User: The target is a CinA family protein from Massilicoli timonensis: MEINEKMMELVAALRRSNLHIATCESLTAGLFAAHVASIAHASQVLKGGIIAYQNEVKEQIVGVPAALIKQHGVVSSACVKAMAKAVKERFRCEIGISFSGNAGPDCLEGKPVGCVYMGIALHEECFAYELQLKGSRNAIREQCVCIGCEELLKLIKRAA

The starting design is a 63-residue minibinder: VKEYVFSYNFGTDEDGKPTEESLKKIEEFREKALELEDEDADEEEFEELNKKYPGYASIRRRR

Where do they meet?

Advisor: The binder's first strand pairs with the target strand running from Glu125 to Leu133. The binder's helix lies against a target helix bearing Glu151, Lys154, Leu155 and Arg158, while the binder's Glu3 forms salt bridges with the target's Lys81 and Lys85. All structures and binding effects here are computed estimates that would take experiments to confirm.

User: Relative to the starting design, is a candidate with K2R and T12P a tighter or a looser binder?

Advisor: Looser, by prediction. The binder's Lys2 makes a backbone hydrogen bond with the target's Cys126, and its loop residue Thr12 rests against the target's Lys134. The candidate has no reliable pose, so neither substitution can be singled out.

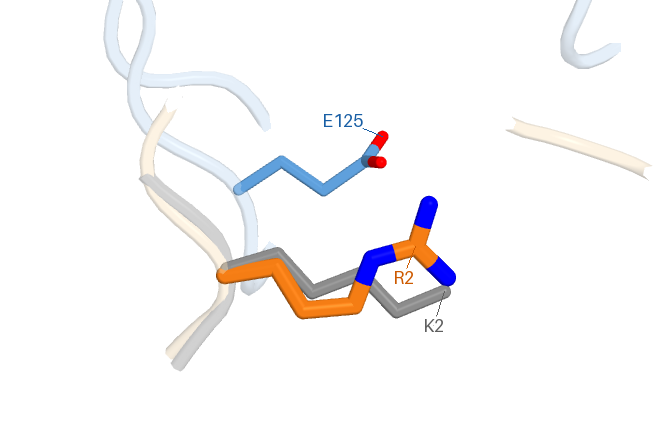
K2R is shown near the target's Glu125, with the old side chain gray, the new one orange and target residues blue. Throughout, dashed lines are the polar contacts of just the one model drawn; the discussion ignores those that don't recur across predictions.

User: State how E35K alters the interaction with the target.

Advisor: The predicted interaction is essentially unaltered. Neither glutamate nor lysine at this helix position keeps a steady target contact, which probably explains why reversing the charge matters so little. The starting design remains the running best.

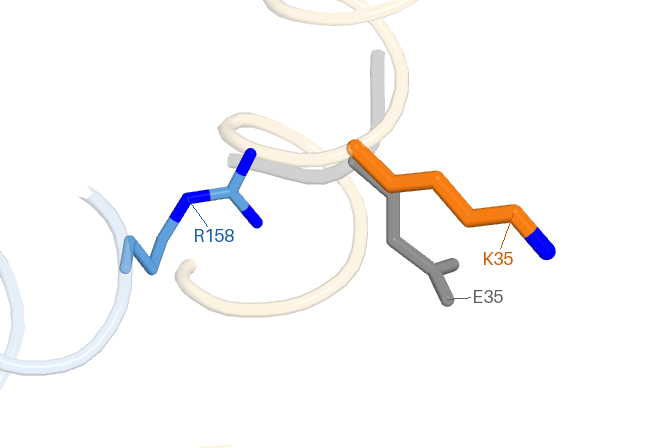
E35K is shown with the target's Arg158.

User: Assume S7V and T12P are introduced. Is binding predicted to drop?

Advisor: Yes, sharply. The binder's Ser7 hydrogen-bonds to the target's Glu130, and valine has no hydroxyl to do that. Proline also restricts the loop at position 12. Either could contribute, but the model settles on no dependable pose.

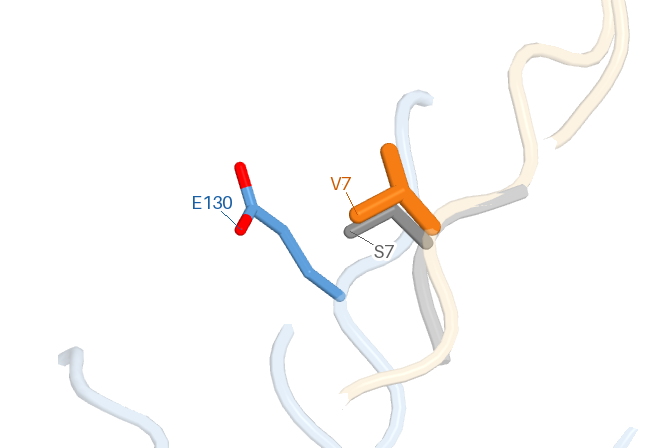
S7V is shown with the target's Glu130.

User: Is the R30A candidate tighter or looser than the running best?

Advisor: Neither; predicted affinity is about the same. In the binder's helix, Arg30 lies against the target's Glu151 and Lys154, forming a salt bridge with Glu151. Alanine keeps only the Lys154 contact, and the binder's Glu31 loses its bridge to that lysine. These bridges appear dispensable, perhaps because exposed charges are already well served by water.

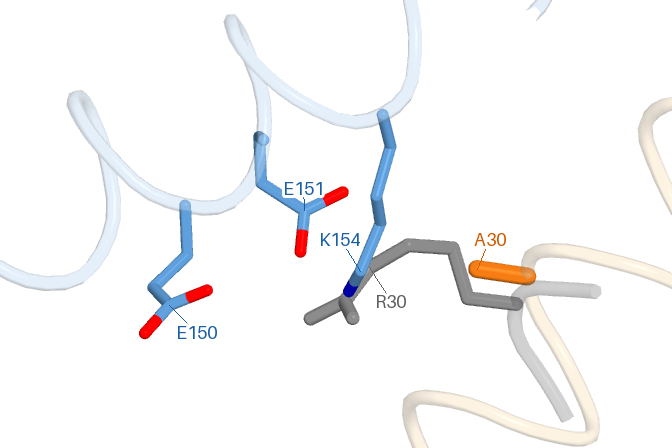
R30A is shown with the target's Glu150, Glu151 and Lys154.

User: How does K2R together with S7V alter the interaction?

Advisor: It is predicted to diminish. Arginine preserves the charge at binder position 2, while valine removes the hydroxyl that bonds to the target's Glu130. Both candidates carrying Val7 fare poorly, which casts suspicion on it, but this pose is uncertain too and neither isolates it.

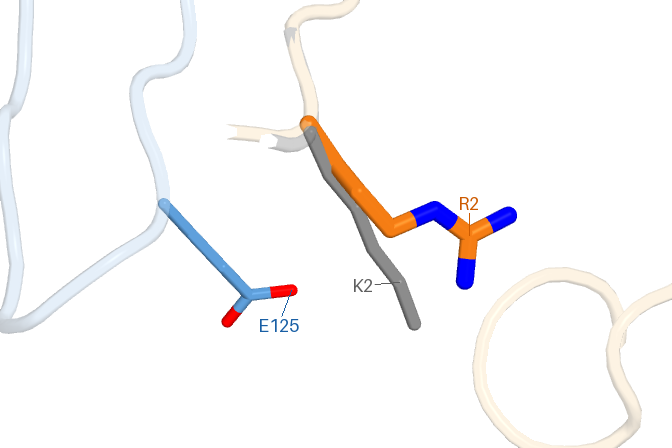
K2R is shown beside the target's Glu125.

User: Assume K2Y and L34E. Is binding predicted to drop?

Advisor: Yes. The binder's Leu34 sits against the target's Leu155 and Arg158. Glutamate might suit the arginine, but it would bring a charge next to the leucine. Tyrosine also removes the positive charge at binder position 2. With no trustworthy pose, these remain possible explanations.

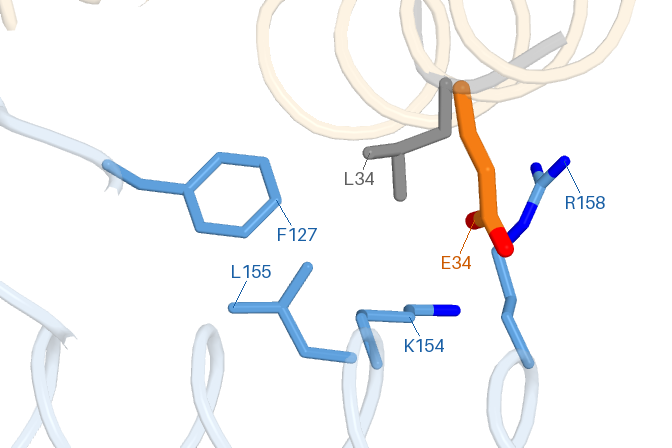
L34E is overlaid on the earlier design's pose, with the target's Phe127, Lys154, Leu155 and Arg158.

User: Is the candidate with F6W and E37D tighter or looser?

Advisor: Looser, the predictions say. The binder's Phe6 nestles against the target's Phe127 and Tyr129, where tryptophan may be too bulky. The binder's Glu37 lies near the target's Glu125, and aspartate keeps that like charge. No clear pose emerges to tell these effects apart.

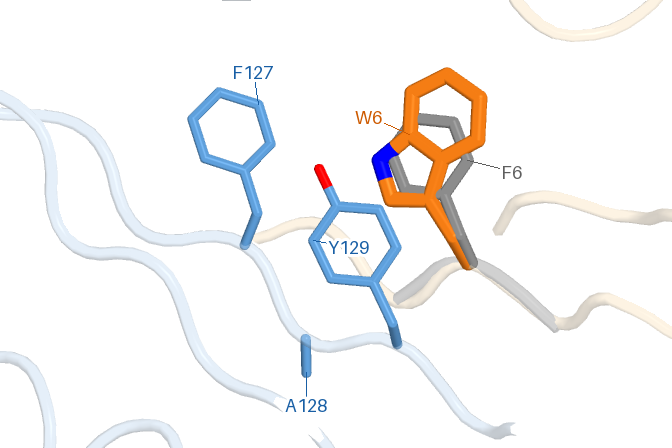
F6W is shown with the target's Phe127, Ala128 and Tyr129.

User: State how R60E alters the interaction.

Advisor: The computed interaction is diminished. Arg60, on the binder's second strand, forms a salt bridge with the target's Glu130. The new pose is unreliable, but trading that attraction for repulsion between glutamates is a likely cause.

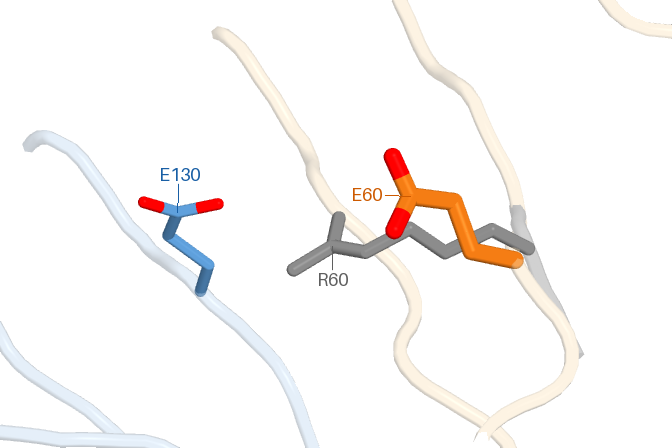
R60E is shown with the target's Glu130.

User: With K2E and N9L, is binding predicted to drop?

Advisor: Yes, it is. Glutamate at binder position 2 brings a negative charge toward the target's acidic Glu124 and Glu125. Leucine replaces the binder's Asn9, a loop residue that only grazes the target's Gln132. Without a credible pose the cause stays open, and the starting design remains the running best.

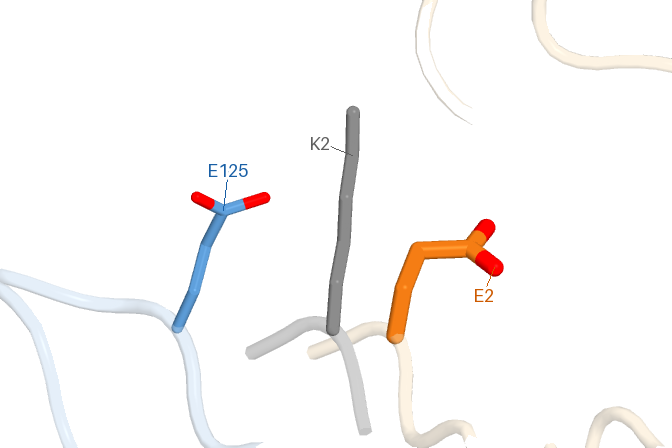
K2E is shown near the target's Glu125.

User: Is the candidate with K2R and L34F tighter or looser?

Advisor: Tighter, by prediction. The binder's Arg2 keeps the backbone bond to the target's Cys126 and adds one to Glu124. Phe34 retains leucine's contacts with the target's Leu155 and Arg158 and also reaches Phe127. The binder's Tyr4 gains a hydrogen bond to the target's Glu125, though its Glu31 loses the bridge to Lys154.

Better strand pairing and fuller hydrophobic packing could both help. The substitutions share the credit, and both enter the running best.

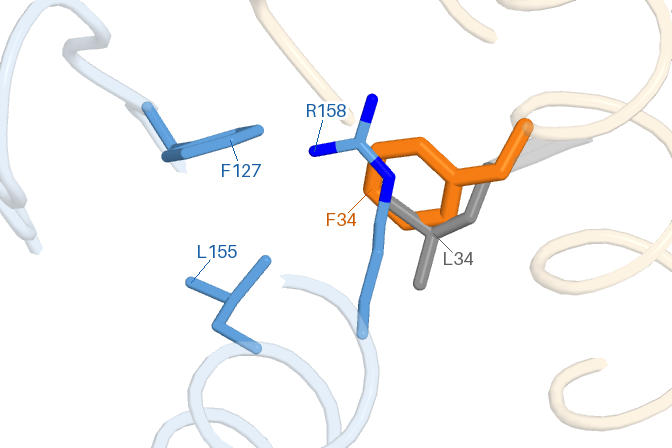
L34F is shown with the target's Phe127, Leu155 and Arg158.

User: How does V5I alter the interaction?

Advisor: It is expected to weaken. Val5, in the binder's pairing strand, touches the target's Ser77, Ala128 and Glu130. Isoleucine is larger yet loses the Ala128 contact, suggesting that the extra carbon fits poorly here. Valine stays.

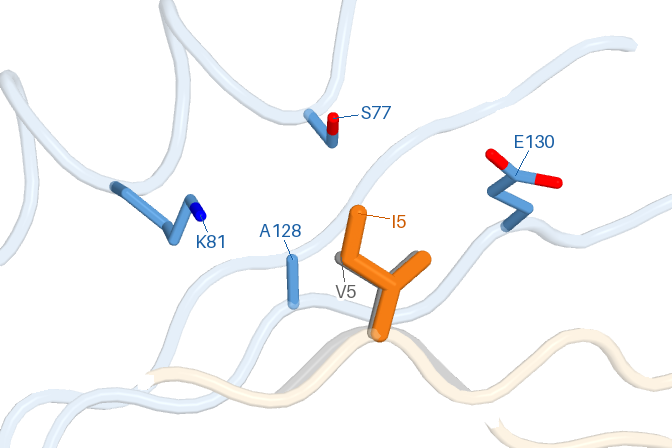
V5I is shown with the target's Ser77, Lys81, Ala128 and Glu130.

User: Assume R62L. Is binding predicted to drop?

Advisor: Yes, it is predicted to drop. Arg62, on the binder's second strand, has no steady target contact, and leucine merely brushes the target's Lys81. Elsewhere, the binder's Arg2 loses its backbone bonds to the target's Glu124 and Cys126, and Tyr4 its bond to Glu125. New contacts, including a backbone bond from the binder's Tyr8 to the target's Gln132, apparently fail to offset the frayed strand end.

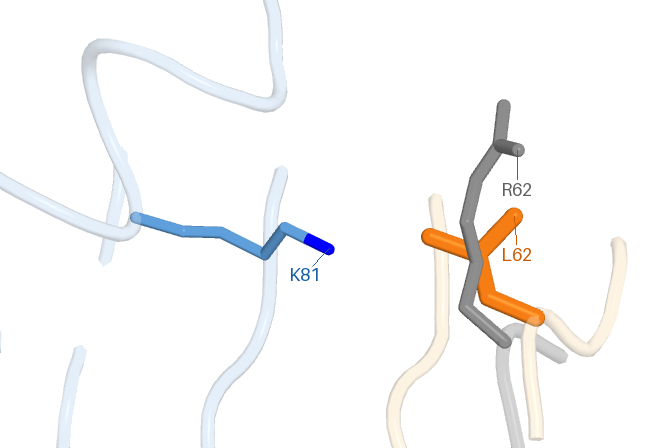
R62L is shown with the target's Lys81.

User: Is the candidate with F10Y and E37K tighter or looser?

Advisor: Much tighter, according to the predictions. The binder's Tyr10 rests on the target's Leu133 and Ile147, as phenylalanine does. In the binder's helix, Glu37 only skims the target's Arg158, whereas Lys37 lies against Glu125 and Phe127 and forms a salt bridge with Glu125. Those two target residues lose their contacts with the binder's Tyr4 and Phe34, respectively.

Lysine plausibly suits this spot by offering a charged tip to the acid and a hydrocarbon stem to the ring, though this pair doesn't isolate its effect. Both substitutions carry forward.

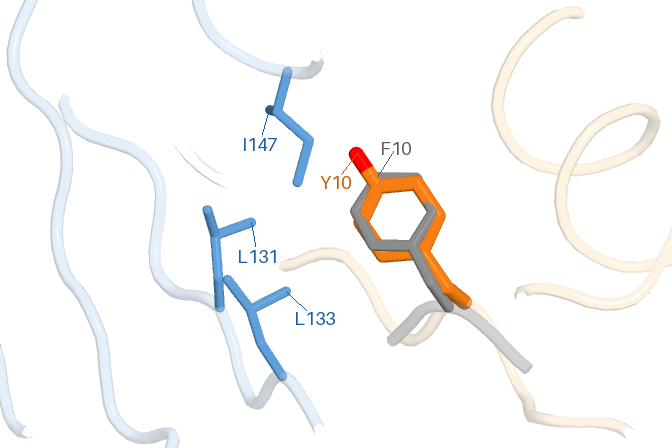
F10Y is shown with the target's Leu131, Leu133 and Ile147.

User: State how F6L alters the interaction.

Advisor: The predicted interaction is enhanced. Like phenylalanine, the binder's Leu6 contacts the target's Phe127 and Tyr129 and makes backbone bonds with Ala128 and Glu130. The unchanged contacts don't explain the gain, though a smaller side chain may settle more easily against those rings. Leu6 joins the running best.

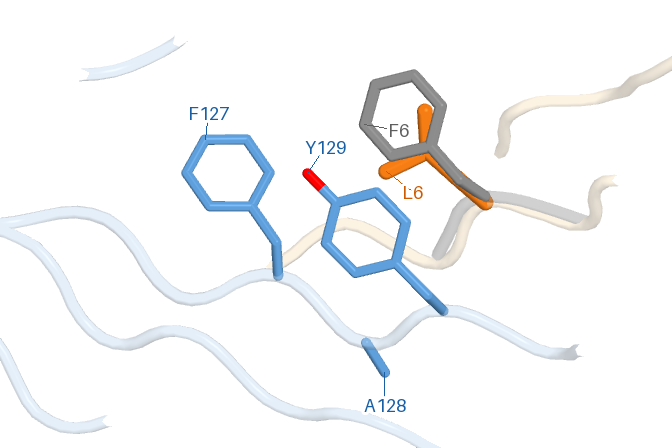
F6L is shown with the target's Phe127, Ala128 and Tyr129.

User: Assume Y10F and E35D. Is binding predicted to drop?

Advisor: No, it is predicted to stay about level. The binder's Phe10 keeps the contacts with the target's Leu133 and Ile147. Asp35 turns a glancing contact with the target's Arg158 into a salt bridge, while the binder's Thr12 leaves the target's Lys134. Unless these effects cancel, tyrosine's hydroxyl matters little, pointing to Lys37 as the likelier source of the earlier gain. Neither substitution is kept.

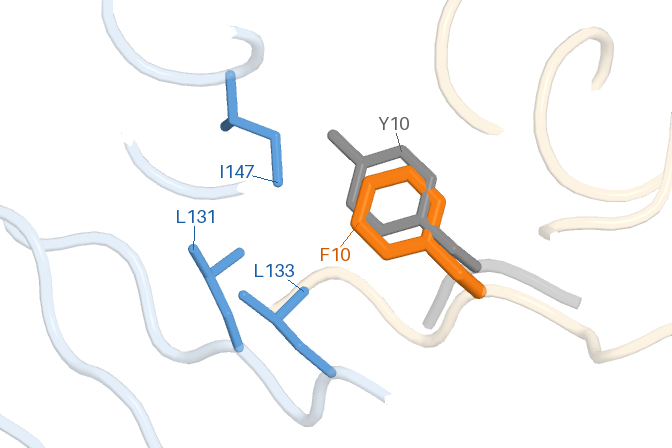
Y10F is shown with the target's Leu131, Leu133 and Ile147.

User: Is the Y4R candidate tighter or looser?

Advisor: Far looser, by prediction. The binder's Arg4 keeps tyrosine's backbone bonds to the target's Cys126 and Ala128 and still touches Phe127. However, the binder's Lys37 loses both Glu125 and Phe127, even as Phe34 regains Phe127. Arginine may repel the lysine, and it removes a ring that probably helps organize this patch.

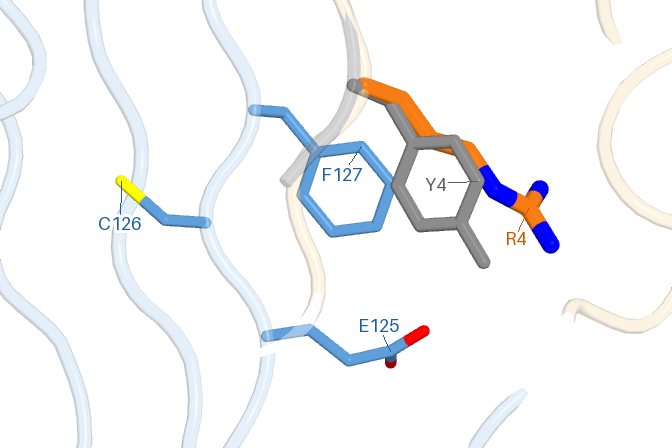
Y4R is shown with the target's Glu125, Cys126 and Phe127.

User: How does E27Q alter the interaction?

Advisor: The modelled interaction is diminished. Glu27, in the binder's helix, forms a salt bridge with the target's Lys154 despite lying near Glu150. Neutral glutamine holds no steady target contact. The bridge seems to outweigh the nearby repulsion, and a renewed contact between the binder's Phe34 and the target's Phe127 doesn't compensate.

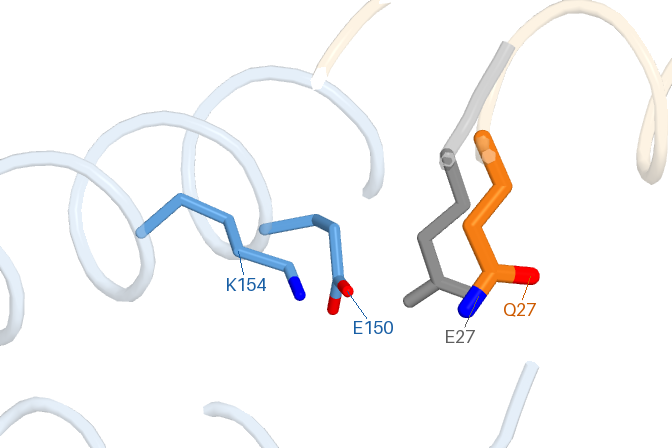
E27Q is shown with the target's Glu150 and Lys154.

User: Assume T12P and R62D. Is binding predicted to drop?

Advisor: Yes. The binder's Pro12 still touches the target's Lys134, and Asp62 replaces a like-charge encounter with the target's Lys81 with a salt bridge. The binder's Phe34 also gains contact with the target's Phe127 and a backbone hydrogen bond to Arg158. These contacts don't explain the decline. Every candidate with Pro12 fares worse, hinting at loop strain, but proline never appears alone.

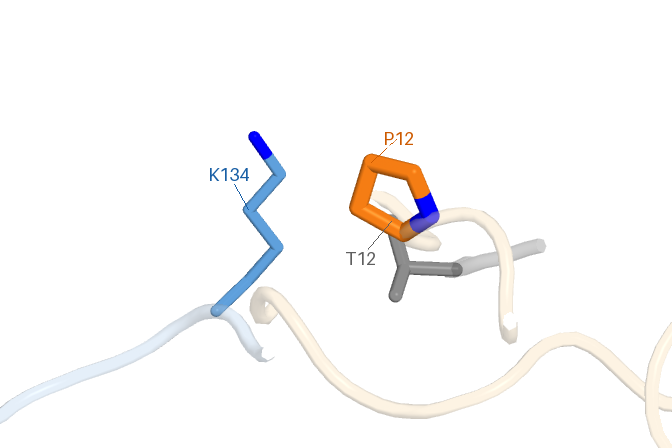
T12P is shown with the target's Lys134.

User: Which design is best overall?

Advisor: The one carrying K2R, F6L, F10Y, L34F and E37K, which has a confidently modelled interface and is predicted to bind far better than the start: VREYVLSYNYGTDEDGKPTEESLKKIEEFREKAFELKDEDADEEEFEELNKKYPGYASIRRRR

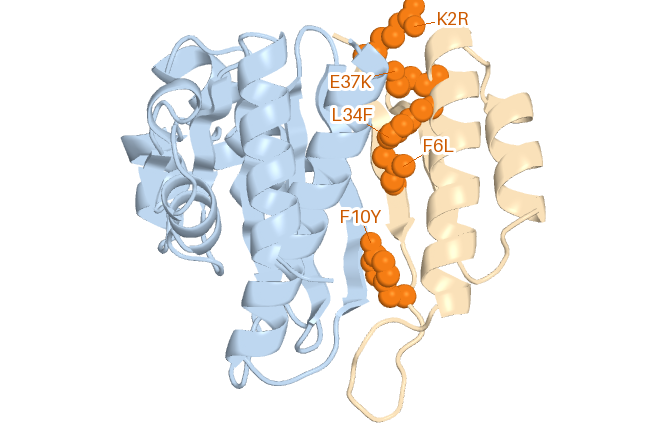
The final complex is shown with the target pale blue, the binder pale orange and side chains that differ from the start as orange spheres.

User: What does this target want from a binder?

Advisor: The predictions favor a strand that pairs with the target's backbone from Glu124 to Glu130. Along it, they prefer binder Tyr4 against the target's Phe127, a compact Val5, and leucine over phenylalanine at position 6, against Phe127 and Tyr129. The binder's Tyr8 bonds to the target's Glu151, though no substitution tests it, and either phenylalanine or tyrosine at position 10 covers Leu133 and Ile147. Binder Arg2 and Phe34 are favored as a pair, with Phe34 against the target's Leu155 and Arg158.

The favored polar pairings, binder first, are Lys37 with Glu125, Glu27 with Lys154, Arg60 with Glu130 and, less certainly, Ser7 with Glu130. Binder positions 30 and 35 look tolerant, so not every salt bridge improves predicted binding.

The predictions argue against arginine at binder position 4, isoleucine at 5, glutamine at 27, glutamate at 60 and leucine at 62. Tryptophan at 6, valine at 7, proline at 12 and glutamate at 34 also merit caution, though each appears only alongside another substitution.